A nanobody against a carrier domain

How does a binder hold a small patch of helices and loops where greasy side chains lie among charged ones? It has to cover the nonpolar surface without shutting polar groups away from both water and a partner. The target here is a carrier domain-containing protein from Pseudonocardiaceae, and the binder is a nanobody. Every structure and every effect on binding described below is a computational prediction, not a measurement.

Target sequence: MPTPAFDSILLRHLRFAPDGQPLEPDASLRELGLDSMRSVELLFDLEDHYQVTLDEEALNAATFATPRSLYDAVLRAGGSESGALAS

Starting nanobody: QVQLVESGGGLVQSGDSLRLSCTASGRSISGLIMGWYRQAPGKRRELVADINSSGIANYADSVKGRFTISRDNTKDTVYLQMNSLKPEDTAVYYCNALEEDSIDFYWGKGTQVTVSS

Backbone model:
């Protein structure tokens, strides 16, 4: 389940998500304005915050489809909220 | 399935030049945005340079005037010419490719560049 800390990073990269609205874990990130360029910037912010590196196997459209699928990939790469950098 | 393979890395001295290559297989690069990123130990991965499908390039401030990105669509290859190398350029260099009409992107496994003083 994505956390508020994860969602705050994600929201910085979504063109069409209005402020003050919670992100649905299964919402389409593409429909919320994520594109390939923003996906790279989002990836780097997540890798930096969670101190992980997603490998090429995790870097695909299915992973970046929803907040849930992306958060799950961060966890699979060894990320945790206790190990993350303070926001 | 697109695969990106980097080559040309190595150990060089400060002031030297290197040319990195990244060759794609599985599709043409002609419609893709191609890029070079790098990651030094203990640092986040950062953009070095990218070049769009029309040949327009962008560079990180730290490499402007020293590095040149170029593409050869007939060979499905993108290059990074690195001149006047400095120890702070030491990193693993990654090639990537971006699809403009989806959220798909592709990454190579990287090539090590080490610049000794």
């Amino acid at each position: 389940m994505p956390t508020p800390a994860f969602d705050s990073i994600l929201l910085r990269h979504l063109r069409f998500a209005p402020d003050g609205q919670p992100l649905e874990p299964d919402a389409s990130l593409r429909e919320l304005g994520l594109d390939s360029m923003r996906s790279v910037e989002l990836l780097f912010d997540l890798e930096d915050h969670y101190q992980v590196t997603l490998d090429e196997e995790a870097l695909n459209a299915a992973t970046f489809a929803t907040p849930r699928s992306l958060y799950d990939a961060v966890l699979r790469a060894g990320g945790s909220e206790s190990g993350a950098l303070a926001s | 399935q697109v695969q990106l393979v980097e080559s040309g890395g190595g150990l060089v001295q400060s002031g030297d030049s290197l040319r990195l290559s990244c060759t794609a297989s599985g599709r043409s690069i002609s419609g893709l945005i191609m890029g070079w990123y790098r990651q030094a130990p203990g640092k986040r991965r950062e953009l070095v340079a990218d070049i769009n499908s029309s040949g327009i390039a962008n560079y990180a401030d730290s490499v402007k005037g020293r590095f040149t990105i170029s593409r050869d669509n007939t060979k499905d290859t993108v290059y990074l010419q690195m001149n006047s190398l400095k120890p702070e350029d030491t990193a693993v260099y990654y090639c990537n490719a971006l699809e403009e009409d989806s959220i798909d992107f592709y990454w190579g496994k990287g090539t090590q560049v080490t610049v000794s003083s």

Residues are numbered sequentially along each chain, without an antibody numbering scheme. At the start, the nanobody's framework residues Y37, R44, R45 and W107 gather around target F44, while its CDR3 loop runs across target S36, V40, L59 and F64. Mutations are always in the nanobody, and each mutant is compared with the current lead, initially the starting design.

What follows from I to P at position 33 in CDR1, with N to D at position 96 in CDR3? The modelled interface deteriorates sharply. I33 grazes target M37 and N96 grazes target V40, but the mutant has no reliable placement, so its contacts are unknown. Proline may strain the backbone, or the new charge may sit poorly near valine.

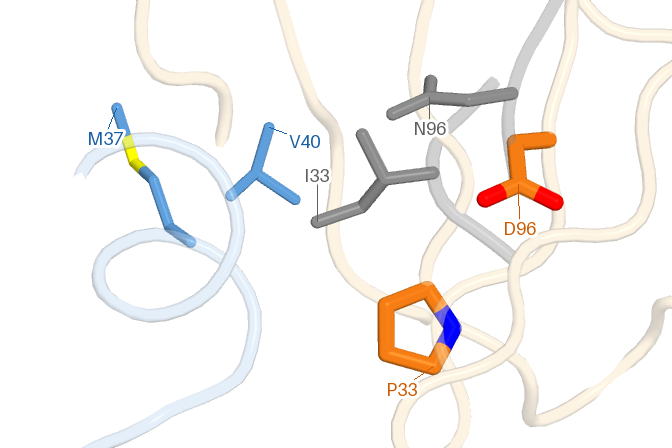
I to P at 33 and N to D at 96 with target M37 and V40; in close-ups, old side chains are gray, new ones orange and target residues blue. Each close-up shows one of several predicted models, with close polar atoms joined by dashes; the text goes by what most predictions agree on, which may be fewer bonds.

How does the design take I to V at position 33, S to Y at 102 and I to Y at 103? The set is predicted to destabilize the complex. In CDR3, S102 only skims target R30 and S36, whereas I103 rests against target D35, A61 and F64. Two large rings may crowd this stretch, though the mutant's pose is too uncertain to show it.

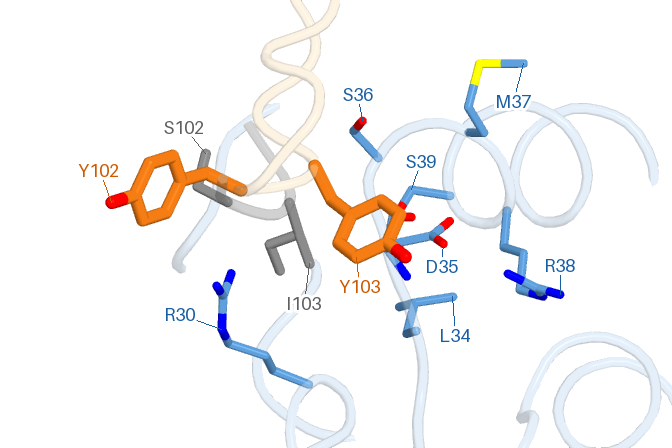
The tyrosines at 102 and 103, laid onto the earlier design's pose, with target R30 and L34 through S39.

What about L to S at position 98 and S to E at 102, both in CDR3? The modelled interface deteriorates greatly, and no dependable pose emerges. L98 covers target S36, M37 and V40, a largely nonpolar helical surface that a small, polar serine would probably leave exposed. The glutamate may contribute too.

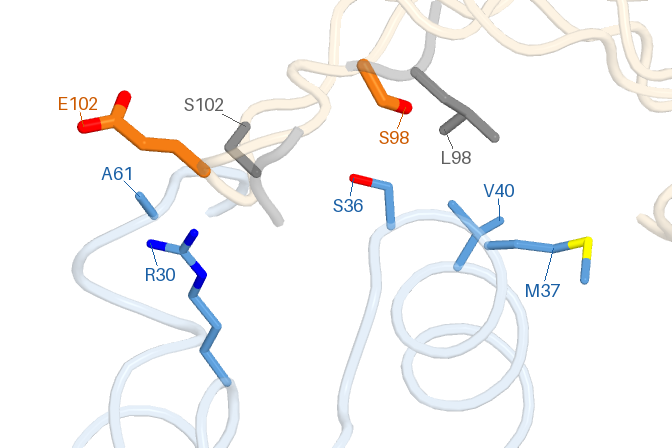
L to S at 98 and S to E at 102, with target R30, S36, M37, V40 and A61.

Suppose I to V at position 33 is paired with F to W at 105, in CDR3? This is predicted to destabilize the complex. F105 lies against target S39, L59 and F64. Tryptophan might be too broad for that space, but the binding mode is unresolved and the valine could share the blame.

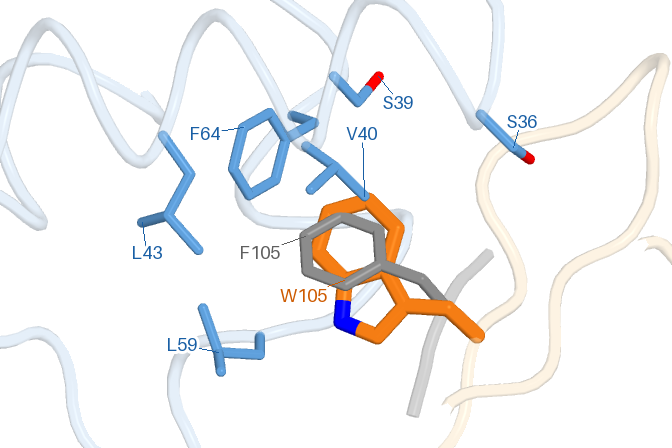
F to W at 105, with target S39, V40, L43, L59 and F64.

Where do L to G at position 98, D to W at 101 and I to Q at 103 lead? The modelled interface deteriorates. The mutations remove the leucine over target M37 and V40, make the side chain beside target F64 polar, and add bulk where the backbone of D101 hydrogen-bonds to target R30. Without a trustworthy pose, these possible costs cannot be separated.

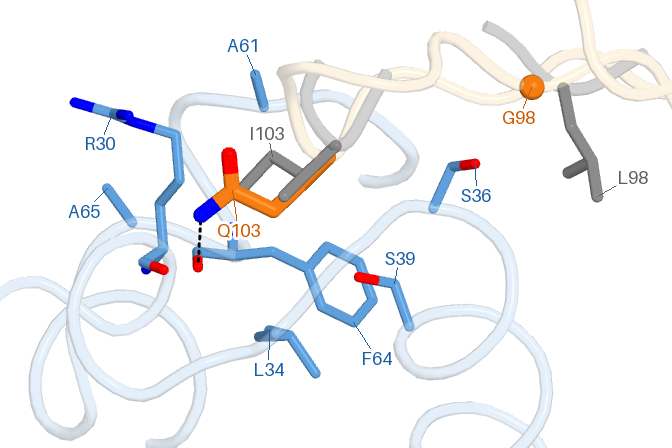
L to G at 98 and I to Q at 103, with target R30, S36, A61 and F64.

What is the effect of E to I at position 100 and S to A at 102? They are predicted to destabilize the complex severely, leaving its arrangement uncertain. E100 has no persistent contact with the target and S102 only marginal ones, so the contacts do not explain the loss.

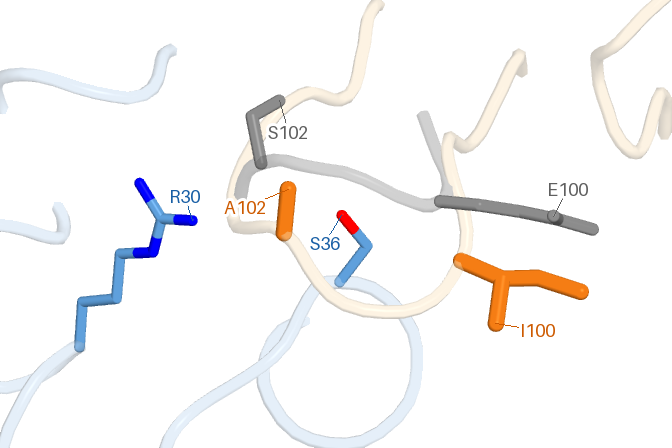
E to I at 100 and S to A at 102, with target R30 and S36.

How do I to F at position 33, E to K at 99 and F to L at 105 fare together? The modelled interface deteriorates, with no clear placement for the mutant. E99 bonds to target S36 through its backbone, which lysine could also do in principle. The reversed charge, the ring near target M37 or the altered shape beside target F64 could each be responsible.

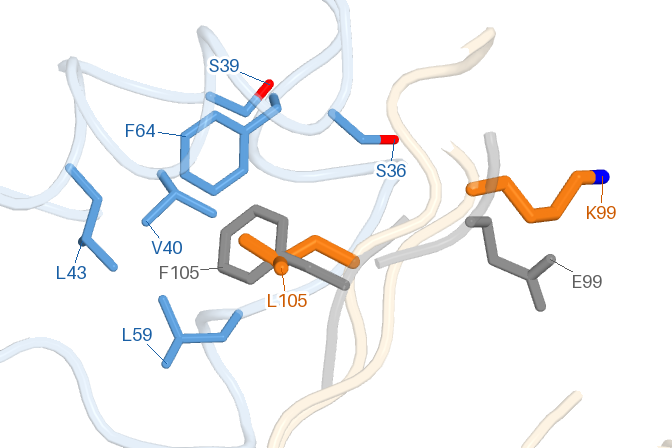
E to K at 99 and F to L at 105, with target S36, S39, L59 and F64.

And S to E at position 102 with F to V at 105? The pair is predicted to destabilize the complex. Valine may be too short to fill the space by target L59 and F64, and glutamate brings a negative charge toward target R30 without evident benefit. Both ideas are tentative, since the pose is unsettled.

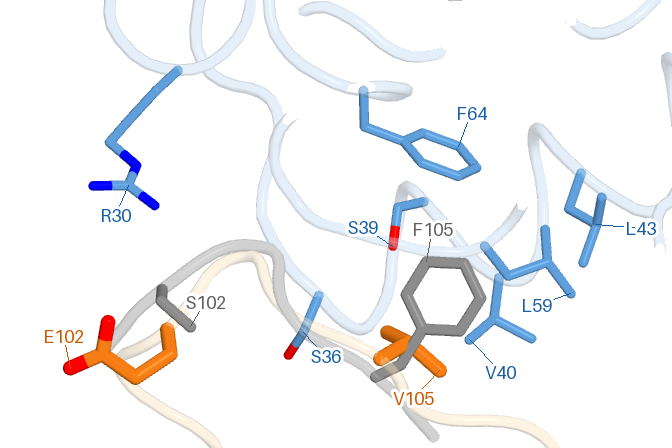
S to E at 102 and F to V at 105, with target R30, S36, L59 and F64.

What comes of I to Y at position 33, D to Q at 101 and S to D at 102? The modelled interface deteriorates and cannot be reliably drawn. The negative charge near target R30 shifts one step along the loop, perhaps to a less useful spot, while a larger side chain arrives by target M37.

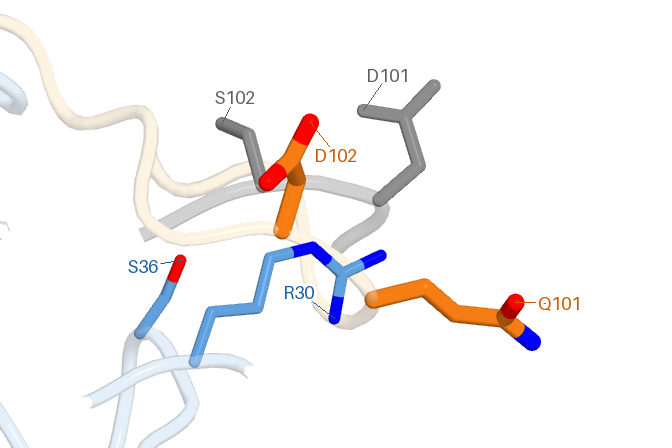
D to Q at 101 and S to D at 102, with target R30 and S36.

What if I to W at position 33 accompanies D to E at 101? The combination is predicted to destabilize the complex. Glutamate keeps the charge near target R30 but lengthens its reach, and tryptophan greatly enlarges a residue that just brushes target M37. No convincing pose shows which matters.

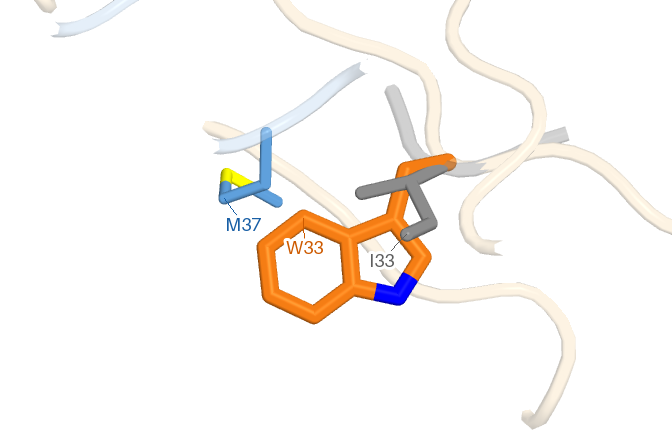
I to W at 33, with target M37.

How does the complex respond to I to A at position 33, I to V at 103 and F to L at 105? The modelled interface deteriorates markedly, and the placement becomes doubtful. Every replacement is nonpolar but smaller, so the mutant may leave gaps over target M37 and around target F64.

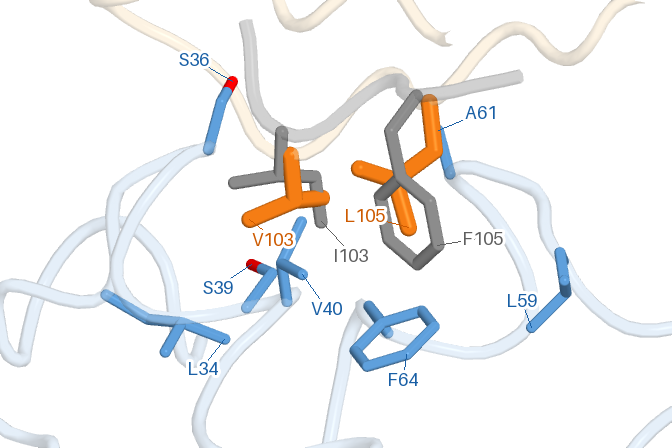
I to V at 103 and F to L at 105, with target S39, L59, A61 and F64.

What happens with L to N at position 98 and D to Q at 101? A large destabilization of the complex is predicted, again without a credible pose. Asparagine resembles leucine in size, but its amide probably suits target M37 and V40 poorly. Glutamine also removes the charge near target R30.

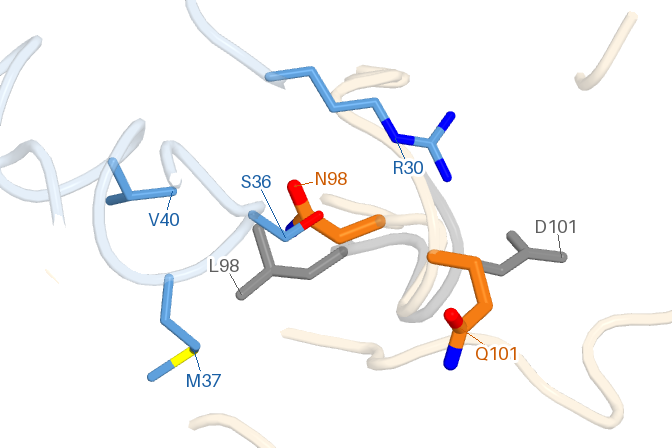
L to N at 98 and D to Q at 101, with target R30, S36, M37 and V40.

What do E to R at position 100, I to M at 103 and D to A at 104 do? The modelled interface deteriorates. D104 lightly touches target S36 and A61, and I103 leans on target F64. Losing two acids and gaining an arginine might be unfavorable near target R30, but the mutant's contacts cannot be determined.

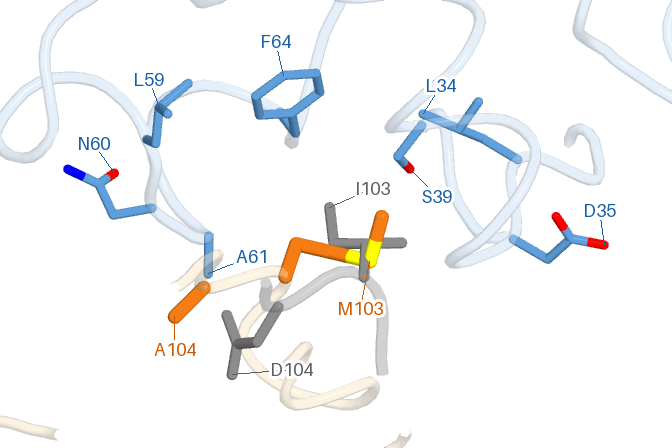
I to M at 103 and D to A at 104, with target D35, N60, A61 and F64.

What results from I to L at position 103 with F to I at 105? The modelled interface improves greatly, and this mutant becomes the current lead. L103 keeps target D35 and F64, and exchanges target A61 for R30 and L34. I105 keeps target S39 and F64 and adds V40, while its contact with target L59 becomes a hydrogen bond between backbones. Nanobody D104 now meets target N60, although W107 leaves target L43 and L59, and K109 no longer presses against target E56. Replacing the ring with a branched chain may let the loop settle against the target's backbone, but neither mutation is tested alone.

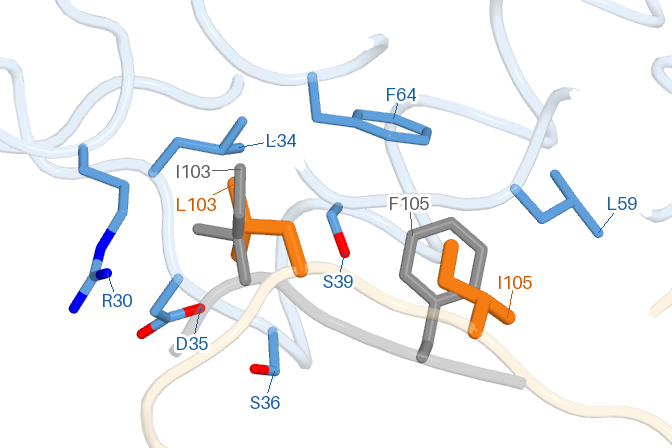
I to L at 103 and F to I at 105, with target R30, L34, D35, S39, L59 and F64.

On this background, what about I to T at position 33 and D to E at 101? The modelled interface deteriorates steeply and loses its defined pose. In the current lead, I33 sits against target M37, which a smaller, more polar threonine may cover less well. Glutamate could also disturb the backbone bond from position 101 to target R30.

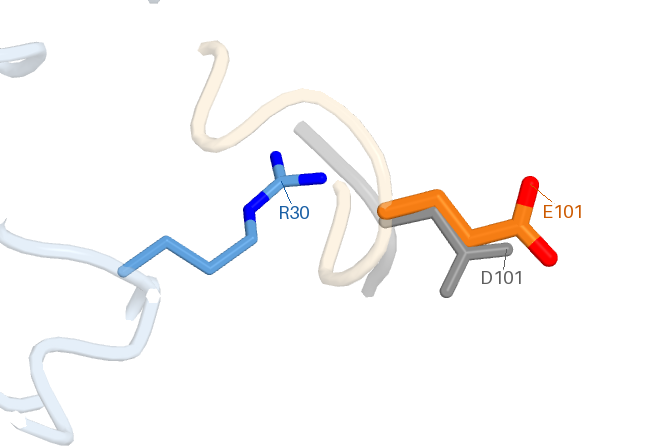
D to E at 101, with target R30.

How do S to G at position 54, in CDR2, and E to Q at 99 compare? They are predicted to destabilize the complex. Position 54 has no lasting target contact in either form, and Q99 preserves the backbone hydrogen bond to target S36. The contacts offer no explanation.

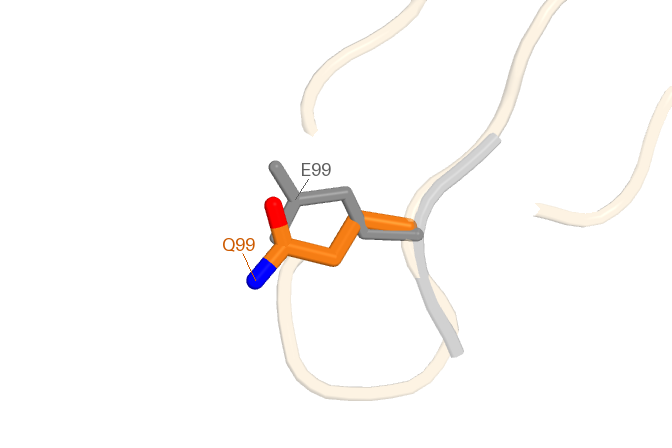
E to Q at 99, with no target residue close enough to be drawn.

What follows E to I at position 99 and S to T at 102? The modelled interface deteriorates. In the current lead, both positions hydrogen-bond to target S36 through their backbones; I99 merely grazes it, and T102 grazes target A61. Nanobody E100 gains a backbone bond to S36 and L103 moves against that serine, apparently without making up the difference.

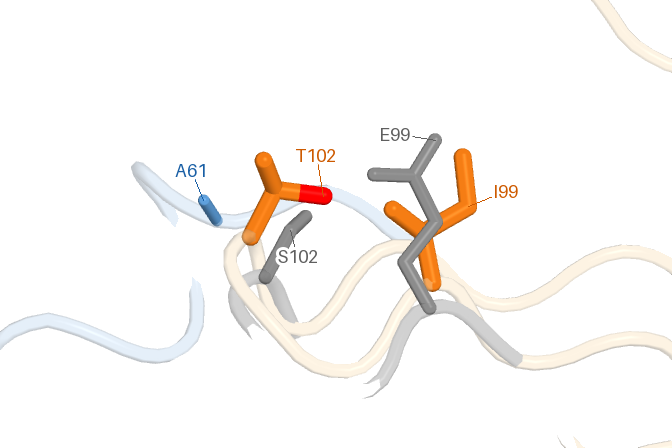
E to I at 99 and S to T at 102, with target A61.

What is the outcome of E to D at position 100, S to P at 102 and D to N at 104? They are predicted to stabilize the complex strongly, and the mutant becomes the current lead. Where E100 only brushes target S36, D100 hydrogen-bonds to both its side chain and its backbone. The backbone bonds from positions 99 and 102 to S36 disappear, and P102 just touches target A61. N104 stays against target N60 but lacks the bond D104 makes to the backbone of target A61. Nanobody L103 now bonds to A61 backbone to backbone, and trades target L34 for S36. Nanobody D101 swaps its backbone bond to target R30 for a salt bridge. A short acid suits the exposed backbone NH groups at the start of a helix, and proline may hold the loop in a helpful shape, though the credit cannot be divided.

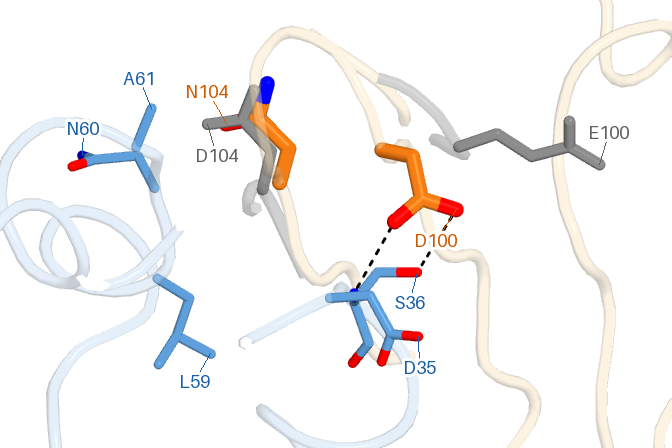
E to D at 100 and D to N at 104, with target D35, S36, L59, N60 and A61.

What about I to K at position 33, L to I at 98 and E to S at 99? The modelled interface deteriorates drastically. K33 only skims target M37, which I33 lies against. I98 keeps target V40 but gives up S36 and M37, while S99, like E99, hardly meets target S36. The nanobody also loses the D100 bond to the S36 backbone, the N104 contact with target N60 and the I105 contact with target S39. Uncovering M37 may loosen the whole loop.

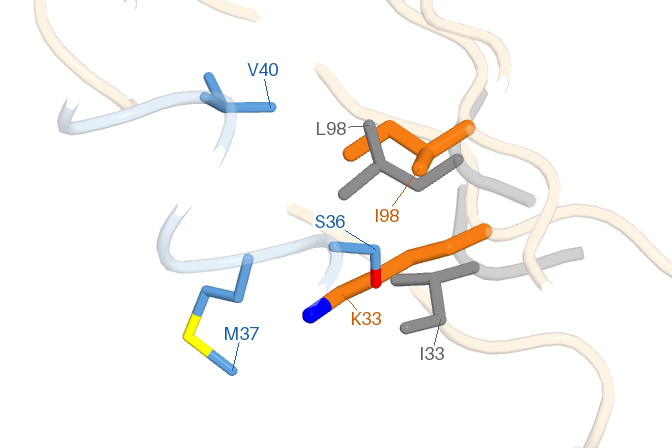
I to K at 33 and L to I at 98, with target S36, M37 and V40.

The best design overall therefore carries D100, P102, L103, N104 and I105. Its interface is modelled with confidence and is predicted to be far better than that of the start.

Final nanobody: QVQLVESGGGLVQSGDSLRLSCTASGRSISGLIMGWYRQAPGKRRELVADINSSGIANYADSVKGRFTISRDNTKDTVYLQMNSLKPEDTAVYYCNALEDDPLNIYWGKGTQVTVSS

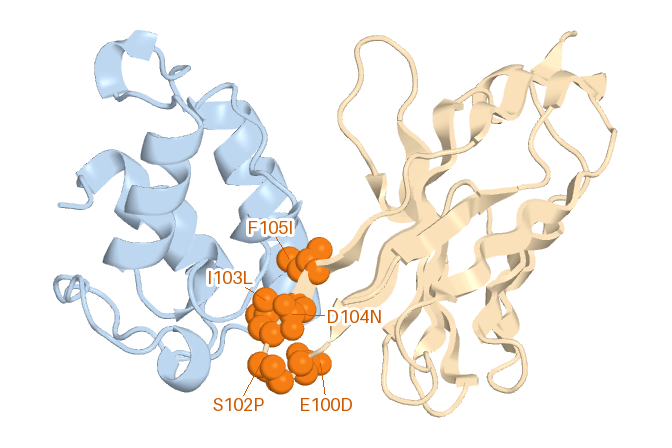
The whole final complex, with the target pale blue, the binder pale orange and the side chains that differ from the start as orange spheres.

What does this target want from a binder? The predictions favor nonpolar cover for its helical face: nanobody I33 and L98 over target M37, and L98, Y37 and W107 over target V40. Framework residues enclose target F44, with nanobody R44 pairing with target E41 and D45. Around target F64, they favor leucine at 103 together with isoleucine at 105, whose backbones bond to target A61 and L59. At the polar edge, they favor aspartates at 100 and 101 for target S36 and R30, in the company of P102 and N104.

The predictions disfavor every mutant that replaces I33, L98, E99 or D101, as well as those with larger rings or short valines at 103 or 105. Because mutations always come in groups, these warnings apply to combinations, and no single substitution is shown to be at fault.